Mutating a nanobody against a Strongyloidea CutC homolog

The chemical problem at this site is that greasy and charged side chains sit side by side. The target, the copper homeostasis protein CutC homolog from Strongyloidea (possibly just one domain of it), presents a mostly helical surface where leucine, valine and alanine lie among acids and arginines. A binder has to cover the nonpolar parts without stranding a charge. Nothing here is measured in a lab: the structures and the effects on binding are all computed.

Target sequence: MGGRLEICIDSYESASNAVKGGADQLEVCSCVALGGLTPSIGLVRRLRASFPQMPLFAMLRPRGGNFIYTDEEVEVMLEDLRAFKAAGVTGFVFGALTLAGELDESVCAVLLRAAKPAPCTLHRAFDLIEDWSGALESAVKLGFKAILTRIARLDAVLKPPKTTVLVPQ

Starting nanobody (VHH): QVQLQESGGGLVQSGGSLRLSCAASRNFIFLFSAGWYRQAPGNQRELVASISINGDTKYVDSVKGRFTISRDIAENTVYLQMNSLNPEDTAVYYCKGHLFDTYGIKDYWGKGTQVTVSS

Modelled complex:
């Protein structure tokens, strides 16, 4: 069994089952059926308390739909980030796009800076970007530690022992 | 204790240029949206230029084409490039920023920097 087992969950029961099933890391969300939104602070706190050694990555995604956020929506993401950071999450998962369909480097830089020193993963908004190789280079330069893509559906298949896309230091 | 510090003001002749800087202290994580305001004696403080989190800019009509707001997120700094200055631009210029720290998102004002444009 190669590769790191990262499980996306949206409930305490799913999280508990994932841990029993040997998950190496949890991506904590709400509404997984919608691709995963920001989880409740209550879920995050209970999972941290119940599984103190489990790496928890909290989703920052304030709504369904596109990834083109207003200032107010980015402020919501920052407030959730602050709360999750205080709750002891290991890292964060987020992404943002410009109207042109490119990686929003300004929004991502703000969130990455606010998250430091916690590692951050760029989520599947990456798959919507036509110039994916340019976006990959930008994500690495900005400081994302991982990227979730449909190529990275290959993460669990291709990468013994661990995660799909670990960018160079 | 100063959260935002302006610099770059001074005396300049009409037609000249100045570049204002506004740095947030290291206690804050980033400037995520910001604006420059100005106040001439006897007048209300007015917005001059603003920049949003994603980099969208707005300007008051009297400075469009002459002033440019920009920022450097990594350096916690916002700039105002002022070209083609005229005496009507004489004012104290203030930086306002939405800053994030461990206690939340708050608005801060700098102490101001004097810009004086002689004829």

Numbering is sequential along each chain and follows no antibody scheme. All mutations are in the nanobody, and each variant is compared with the parent, the best design up to that point.

In the starting model, the nanobody's Phe30 and Phe32 (CDR1) and Phe100 and Ile105 (CDR3) cover the target around Leu78, Val110 and Ala114. Its Ile53 (CDR2) sits on the target's Asp71 and Val74, while framework residues Ile73, Ala74 and Asn76 hydrogen-bond to the target's Arg113.

1. What F30Q does, basically, is cut predicted binding sharply. In the parent, Phe30 lies against the target's Val110, Arg113 and Ala114. With glutamine there, no reliable bound structure emerges, so there are no new contacts to read. The likely cost is the lost ring, which this version of the interface seems to need for nonpolar cover.

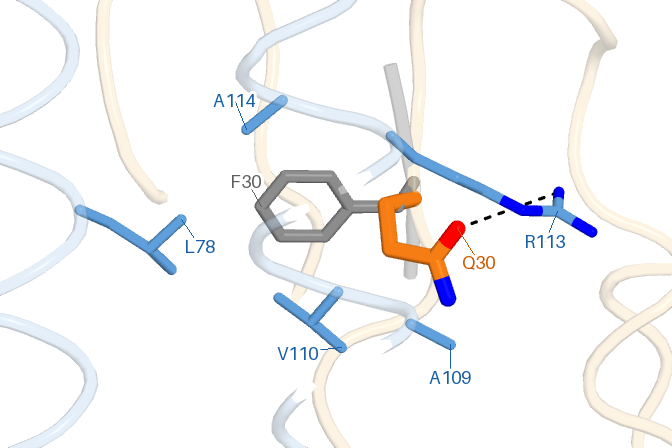
F30Q near the target's Val110, Arg113 and Ala114, with the old side chain gray, the new one orange and target residues blue. Each close-up shows one of several predicted models, with close polar atoms joined by dashes; some don't hold up in repeat predictions, and the text doesn't count them.

2. Introduce F30Q+N54K and what you get is a steep decline in predicted binding. Asn54, in CDR2, only grazes the target's Tyr69, Asp71, Asp104, Ser106 and Val107, and the variant cannot be placed with confidence. Since F30Q alone does similar damage, this says little about the lysine.

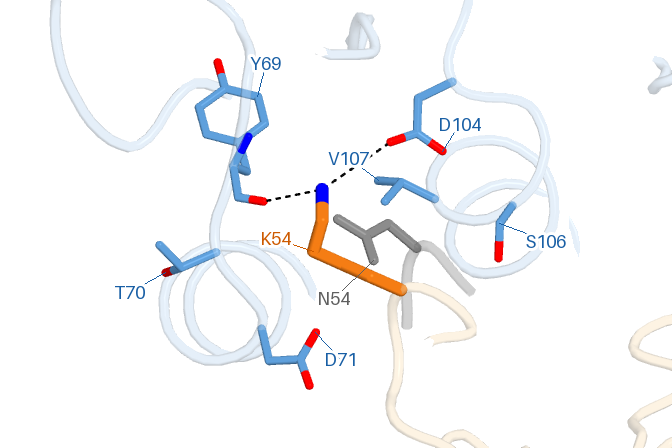
N54K near the target's Tyr69, Thr70, Asp71 and Asp104.

3. For the G55S+G104S variant, we'd expect binding to be weaker than the parent's. The nanobody's Gly55 (CDR2) has no consistent contact, and its Gly104 (CDR3) just brushes the target's Glu79 and Arg82. The variant's placement is uncertain, and the contacts don't explain the drop. One of these loops may need a backbone shape that glycine adopts more easily than serine.

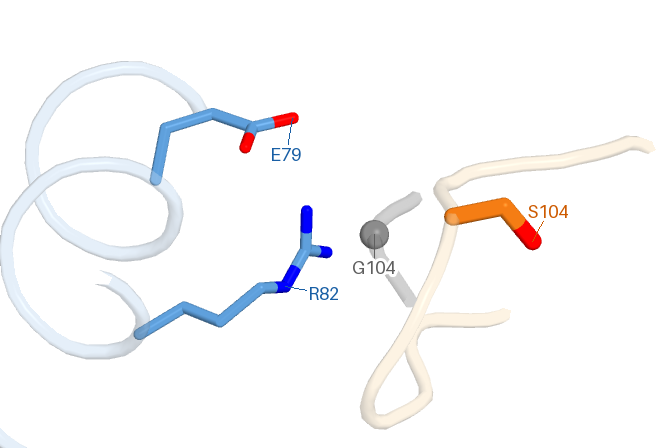
G104S near the target's Glu79 and Arg82.

4. F30Q+T102D greatly reduces predicted binding. Thr102, in CDR3, sits at the edge of the target's Arg82, where an aspartate could in principle form a salt bridge. No dependable complex comes out to show one, and losing the Phe30 ring is enough to account for the result.

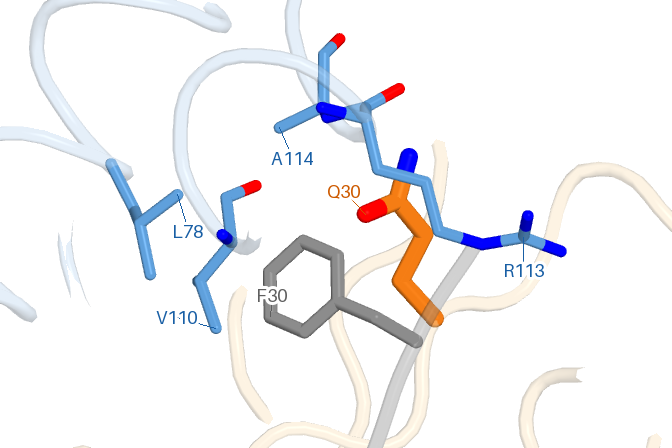
F30Q near the target's Leu78, Val110, Arg113 and Ala114.

5. Introduce F100Y and the prediction is a decline in binding. Phe100 rests on the target's Leu78, Arg82 and Ala114, and the tyrosine version has no well-defined binding mode. The only addition is a hydroxyl, so my inference is that this largely nonpolar spot lacks either room or a partner for it.

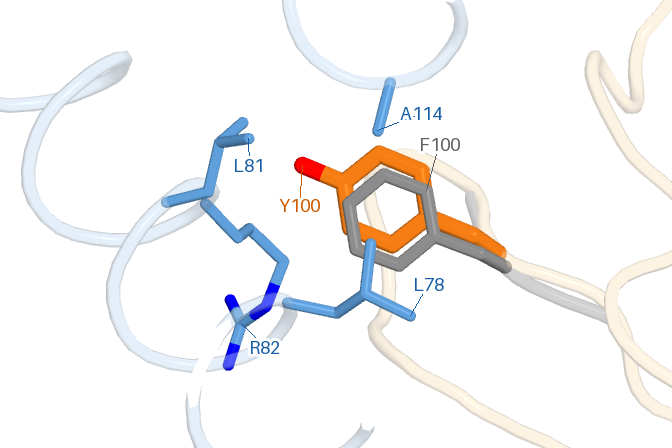
F100Y near the target's Leu78, Leu81, Arg82 and Ala114.

6. For F30Q+G104S, we'd expect binding to be much weaker than the parent's. Phe30's cover of the target's Val110, Arg113 and Ala114 is gone again, and the model settles on no trustworthy arrangement. Serine at the nanobody's peripheral position 104 offers no rescue, though its own effect can't be separated out.

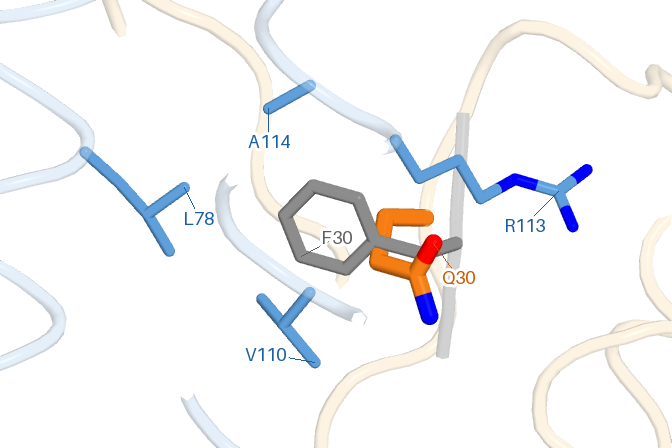
F30Q laid onto the parent's pose, near the target's Val110, Arg113 and Ala114.

7. What F30Q+H98R does is reduce predicted binding. His98, in CDR3, hardly reaches the target's Glu75, whereas arginine is longer and reliably positive. The drop is milder than with F30Q alone, which suggests the arginine gives something back, but the structure is too uncertain to show how.

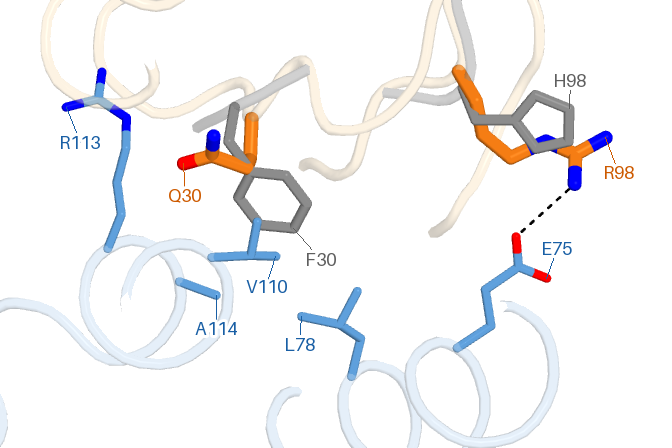
F30Q+H98R near the target's Glu75, Leu78, Val110 and Arg113.

8. Introduce H98R+Y103E and you get an improvement in predicted binding. Arg98 turns the histidine's marginal contact into a salt bridge with the target's Glu75. Glu103, also in CDR3, only skims the target's Arg82, as the tyrosine did. The bridge is the more visible explanation, but the mutations come together and the acid could help through longer-range attraction. Both carry forward into the new parent.

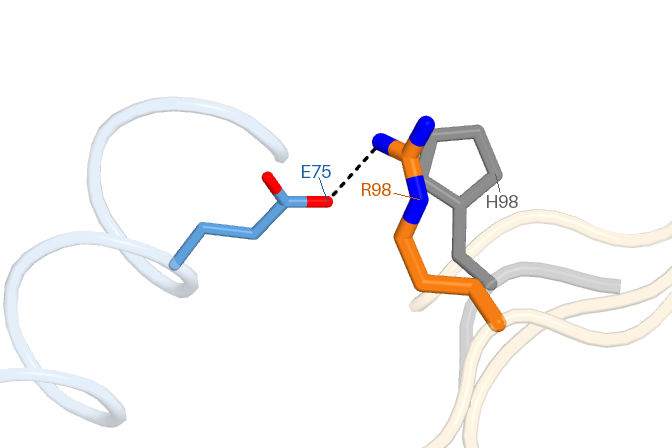
H98R near the target's Glu75.

9. For the F30Q+F32L variant, we'd expect binding to be stronger than the parent's. Gln30 keeps contact with the target's Val110 and Arg113 and adds a hydrogen bond to the Val110 backbone. Where Phe32 spanned the target's Glu75, Leu78 and Val110, Leu32 touches only Leu78. The nanobody also picks up a hydrogen bond from Asn76 to the target's Arg113, and closer packing of Arg98 on Glu75.

So a mutation that is costly in the starting design is accommodated here. The smaller leucine may let CDR1 settle differently, or the Arg98 bridge may steady the complex enough for glutamine to find its partner; this variant can't distinguish the two. Both mutations join the parent.

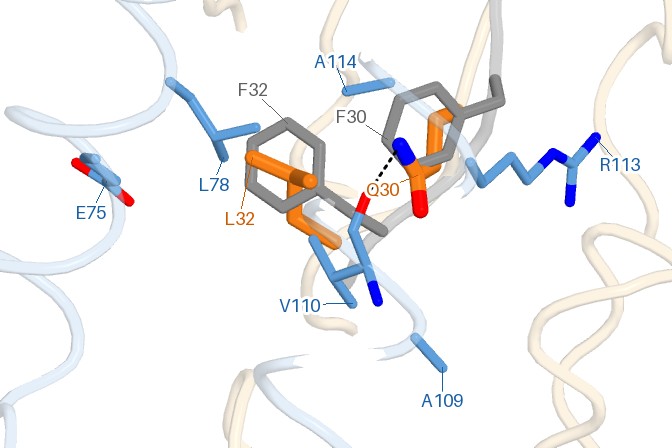
F30Q+F32L near the target's Glu75, Leu78, Val110 and Arg113.

10. What T102S does, basically, is leave predicted binding as it was. In the current parent, Thr102 hydrogen-bonds to the target's Arg82 through its own backbone, and Ser102 does the same. A main-chain bond presumably has little use for threonine's extra methyl. The parent keeps threonine.

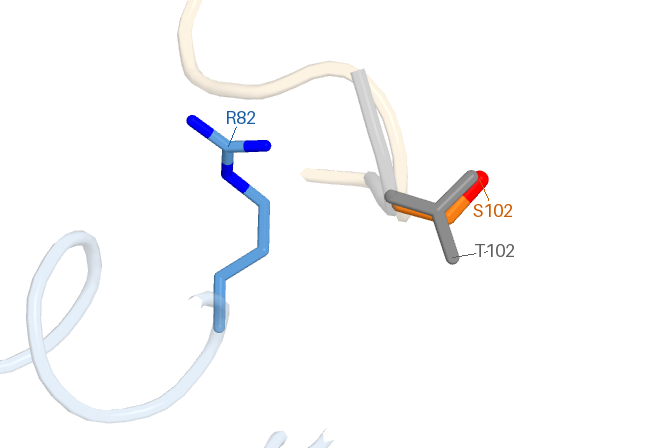
T102S near the target's Arg82.

11. Introduce I53P and predicted binding falls a long way. Ile53 lies against the target's Asp71, Val74 and Val110, and its backbone hydrogen-bonds to Asp71. The proline variant yields no credible complex. Proline has no backbone NH to donate and restricts the loop's shape, so it probably disturbs both the bond and the fit.

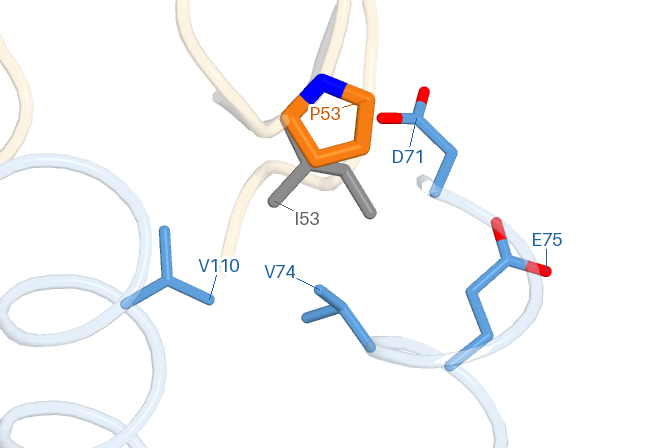
I53P laid onto the parent's pose, near the target's Asp71, Val74 and Val110.

12. For S52N+I105N, we'd expect binding far weaker than the parent's. Asn52, in CDR2, presses on the target's Asp71, which serine scarcely reached. Asn105 trades isoleucine's packing on the target's Glu75 and Glu79 for hydrogen bonds to Glu75 and Arg82. Elsewhere, the backbone bond to Arg82 moves from the nanobody's Thr102 to its Asp101, and Gln30 gains a bond to the target's Arg113.

Extra hydrogen bonds need not pay, because polar groups give up water to make them. Losing isoleucine's cover of the glutamates' carbon chains may be the cost, though crowding by Asn52 could be too.

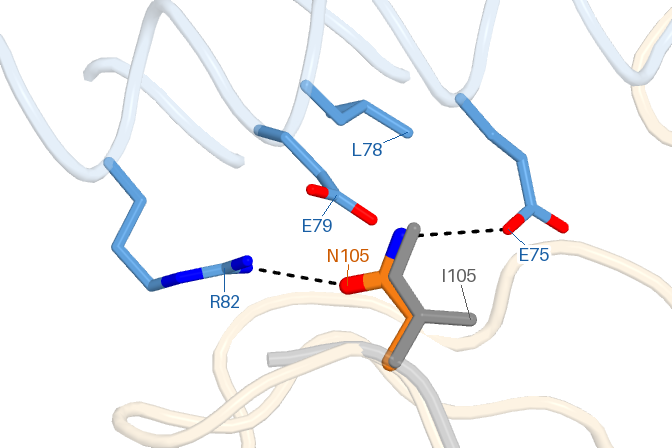
I105N near the target's Glu75, Leu78, Glu79 and Arg82.

13. L32R+G104F lowers predicted binding drastically, and leaves no convincing bound structure. The first mutation puts a charge where Leu32 meets the target's Leu78. The second puts a large ring in place of a glycine that is barely in contact with the target's Glu79 and Arg82. A buried charge or a distorted CDR3 would each be a plausible cause.

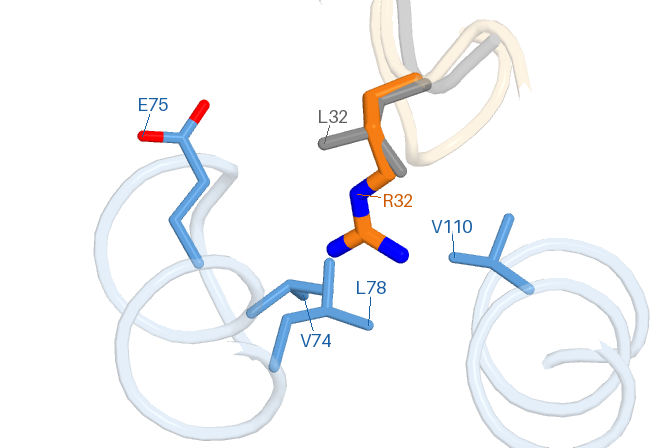
L32R laid onto the parent's pose, near the target's Val74, Glu75, Leu78 and Val110.

14. Introduce R98M+T102F and what you get is a decline in predicted binding. Met98 still lies along the target's Glu75 but cannot form the salt bridge, while Phe102 retains the backbone bond to the target's Arg82. Contacts also shift around the target's Arg113, which loses bonds from the nanobody's Ile73 and Asn76 and gains one from its Asn27. Gln30 moves toward the target's Ala114. The missing bridge is the simplest explanation, though the new ring may contribute.

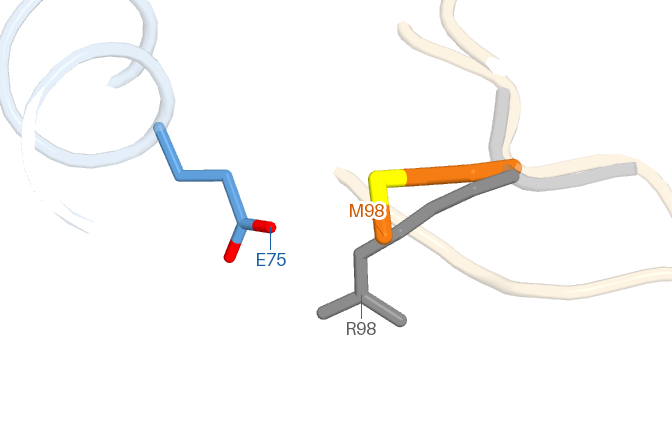
R98M near the target's Glu75.

15. For the L32N+I105L variant, we'd expect much weaker binding than the parent's. Asparagine puts a polar amide where Leu32 meets the target's Leu78, and leucine changes the branching of the side chain that covers the target's Glu75 and Glu79. Neither can be placed reliably. I suspect the polarity at position 32, in line with variant 13, but neither variant isolates it.

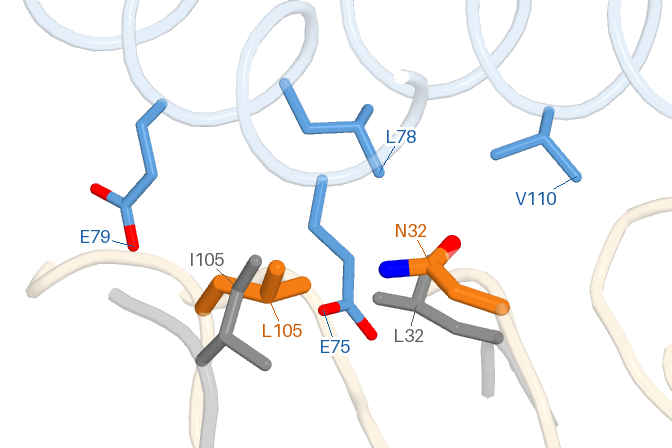
L32N+I105L near the target's Glu75, Leu78, Glu79 and Val110.

16. What I53Y does is reduce predicted binding heavily. Tyr53 still contacts the target's Asp71 and Val74, and adds packing and a hydrogen bond with Glu75. However, it loses isoleucine's backbone bond to Asp71 and its contact with Val110. Taken with the proline result, this suggests the position needs a side chain that fits between the target's valines while letting the main chain reach Asp71.

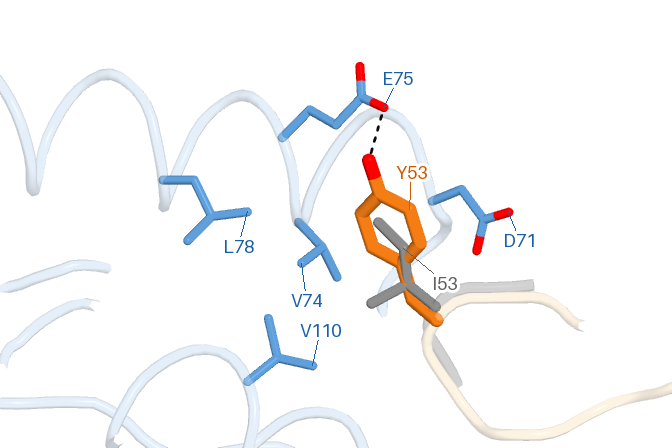
I53Y near the target's Asp71, Val74, Glu75 and Val110.

17. Introduce I29G+F100S and predicted binding declines. Position 29, in CDR1, is on the fringe of the target's Arg113 with either residue. Ser100 hydrogen-bonds to the target's Arg82 but gives up the ring's packing on Leu78, Arg82 and Ala114. The backbone bonds from the nanobody's Ala74 to Arg113 and from its Thr102 to Arg82 also disappear. The uncovered nonpolar patch is the likely cost, although glycine could loosen CDR1 as well.

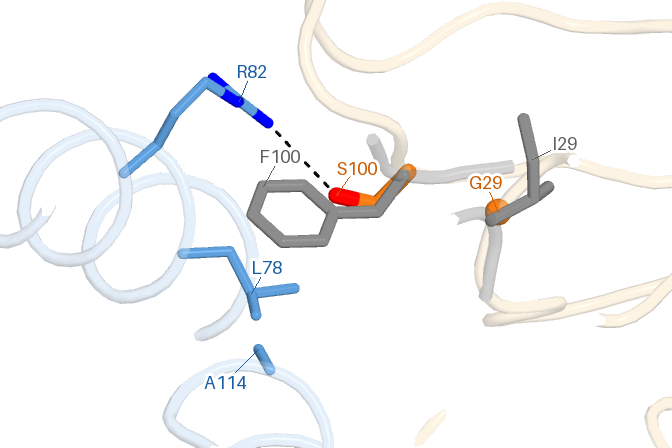
I29G+F100S, with the target's Leu78, Arg82 and Ala114 shown.

18. For the N54K variant, we'd expect binding to be stronger than the parent's. Where asparagine made only glancing contacts, Lys54 lies along the target's Tyr69 and Thr70, hydrogen-bonds to the Tyr69 backbone and forms a salt bridge with the target's Asp104. Its own backbone bonds to the target's Asp71. Lysine's length and charge seem well matched to these acidic loops, a benefit that F30Q may have masked in variant 2.

The nanobody's Ile53 also gains contact with the target's Glu75, and Gln30 trades packing on Val110 for a bond to the Ala114 backbone. The target's Arg113 gains a bond from the nanobody's Asn27 and loses those from Ile73 and Asn76. That same exchange appears in variant 14, so it is unlikely to explain the gain. N54K is kept.

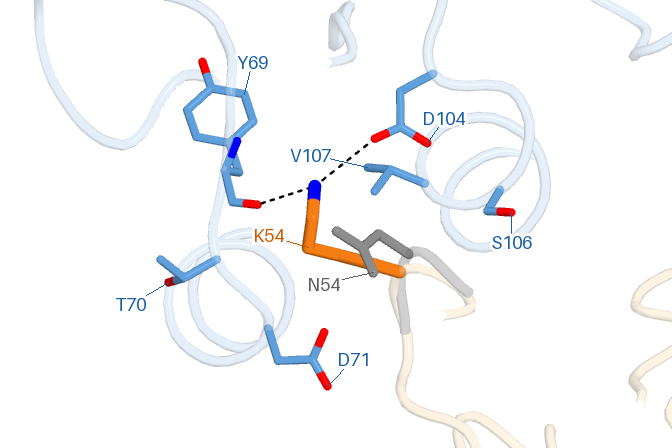
N54K near the target's Tyr69, Thr70, Asp71 and Asp104.

The best design overall is variant 18, carrying F30Q+F32L+N54K+H98R+Y103E. It is predicted to bind far better than the starting nanobody, and its interface is modelled with confidence.

Final sequence: QVQLQESGGGLVQSGGSLRLSCAASRNFIQLLSAGWYRQAPGNQRELVASISIKGDTKYVDSVKGRFTISRDIAENTVYLQMNSLNPEDTAVYYCKGRLFDTEGIKDYWGKGTQVTVSS

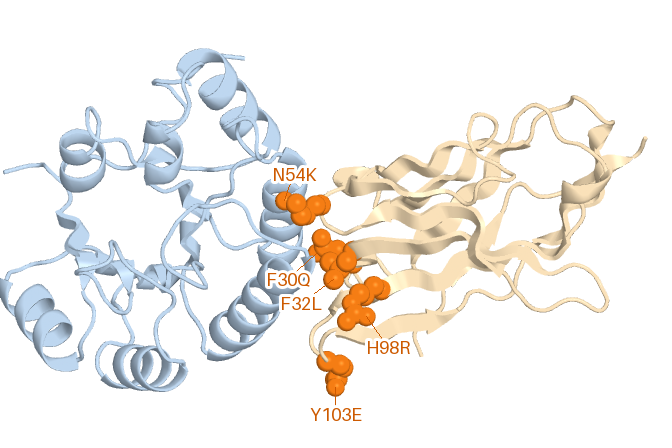
The whole final complex, with the target pale blue, the nanobody pale orange and the side chains that differ from the start as orange spheres.

So what does this target want? The predictions favor a nonpolar center, with the nanobody's Phe100 over the target's Leu78 and Ala114, Leu32 on Leu78, Ile53 against Val74 and Val110, and Ile105 along Glu75 and Glu79. Around that, they favor long, positive side chains that reach the target's acids: Lys54 to Asp104, and Arg98 to Glu75. The lysine has direct support from a single mutation, while the arginine's case rests on paired ones.

The target's Arg82 and Arg113 take hydrogen bonds from the nanobody's backbone, and its position 102 accepts serine as readily as threonine. Gln30 bonds to the target's backbone at Val110 and Ala114, but is favored only in designs that also carry Leu32, Arg98 and Glu103.

The predictions argue against proline or tyrosine at the nanobody's position 53, and tyrosine at 100. Less firmly, since these come in pairs, they disfavor polar or charged residues at 32, 100 and 105, and replacing its Gly104. On this surface, a new hydrogen bond that costs nonpolar cover tends to be a poor trade in the models.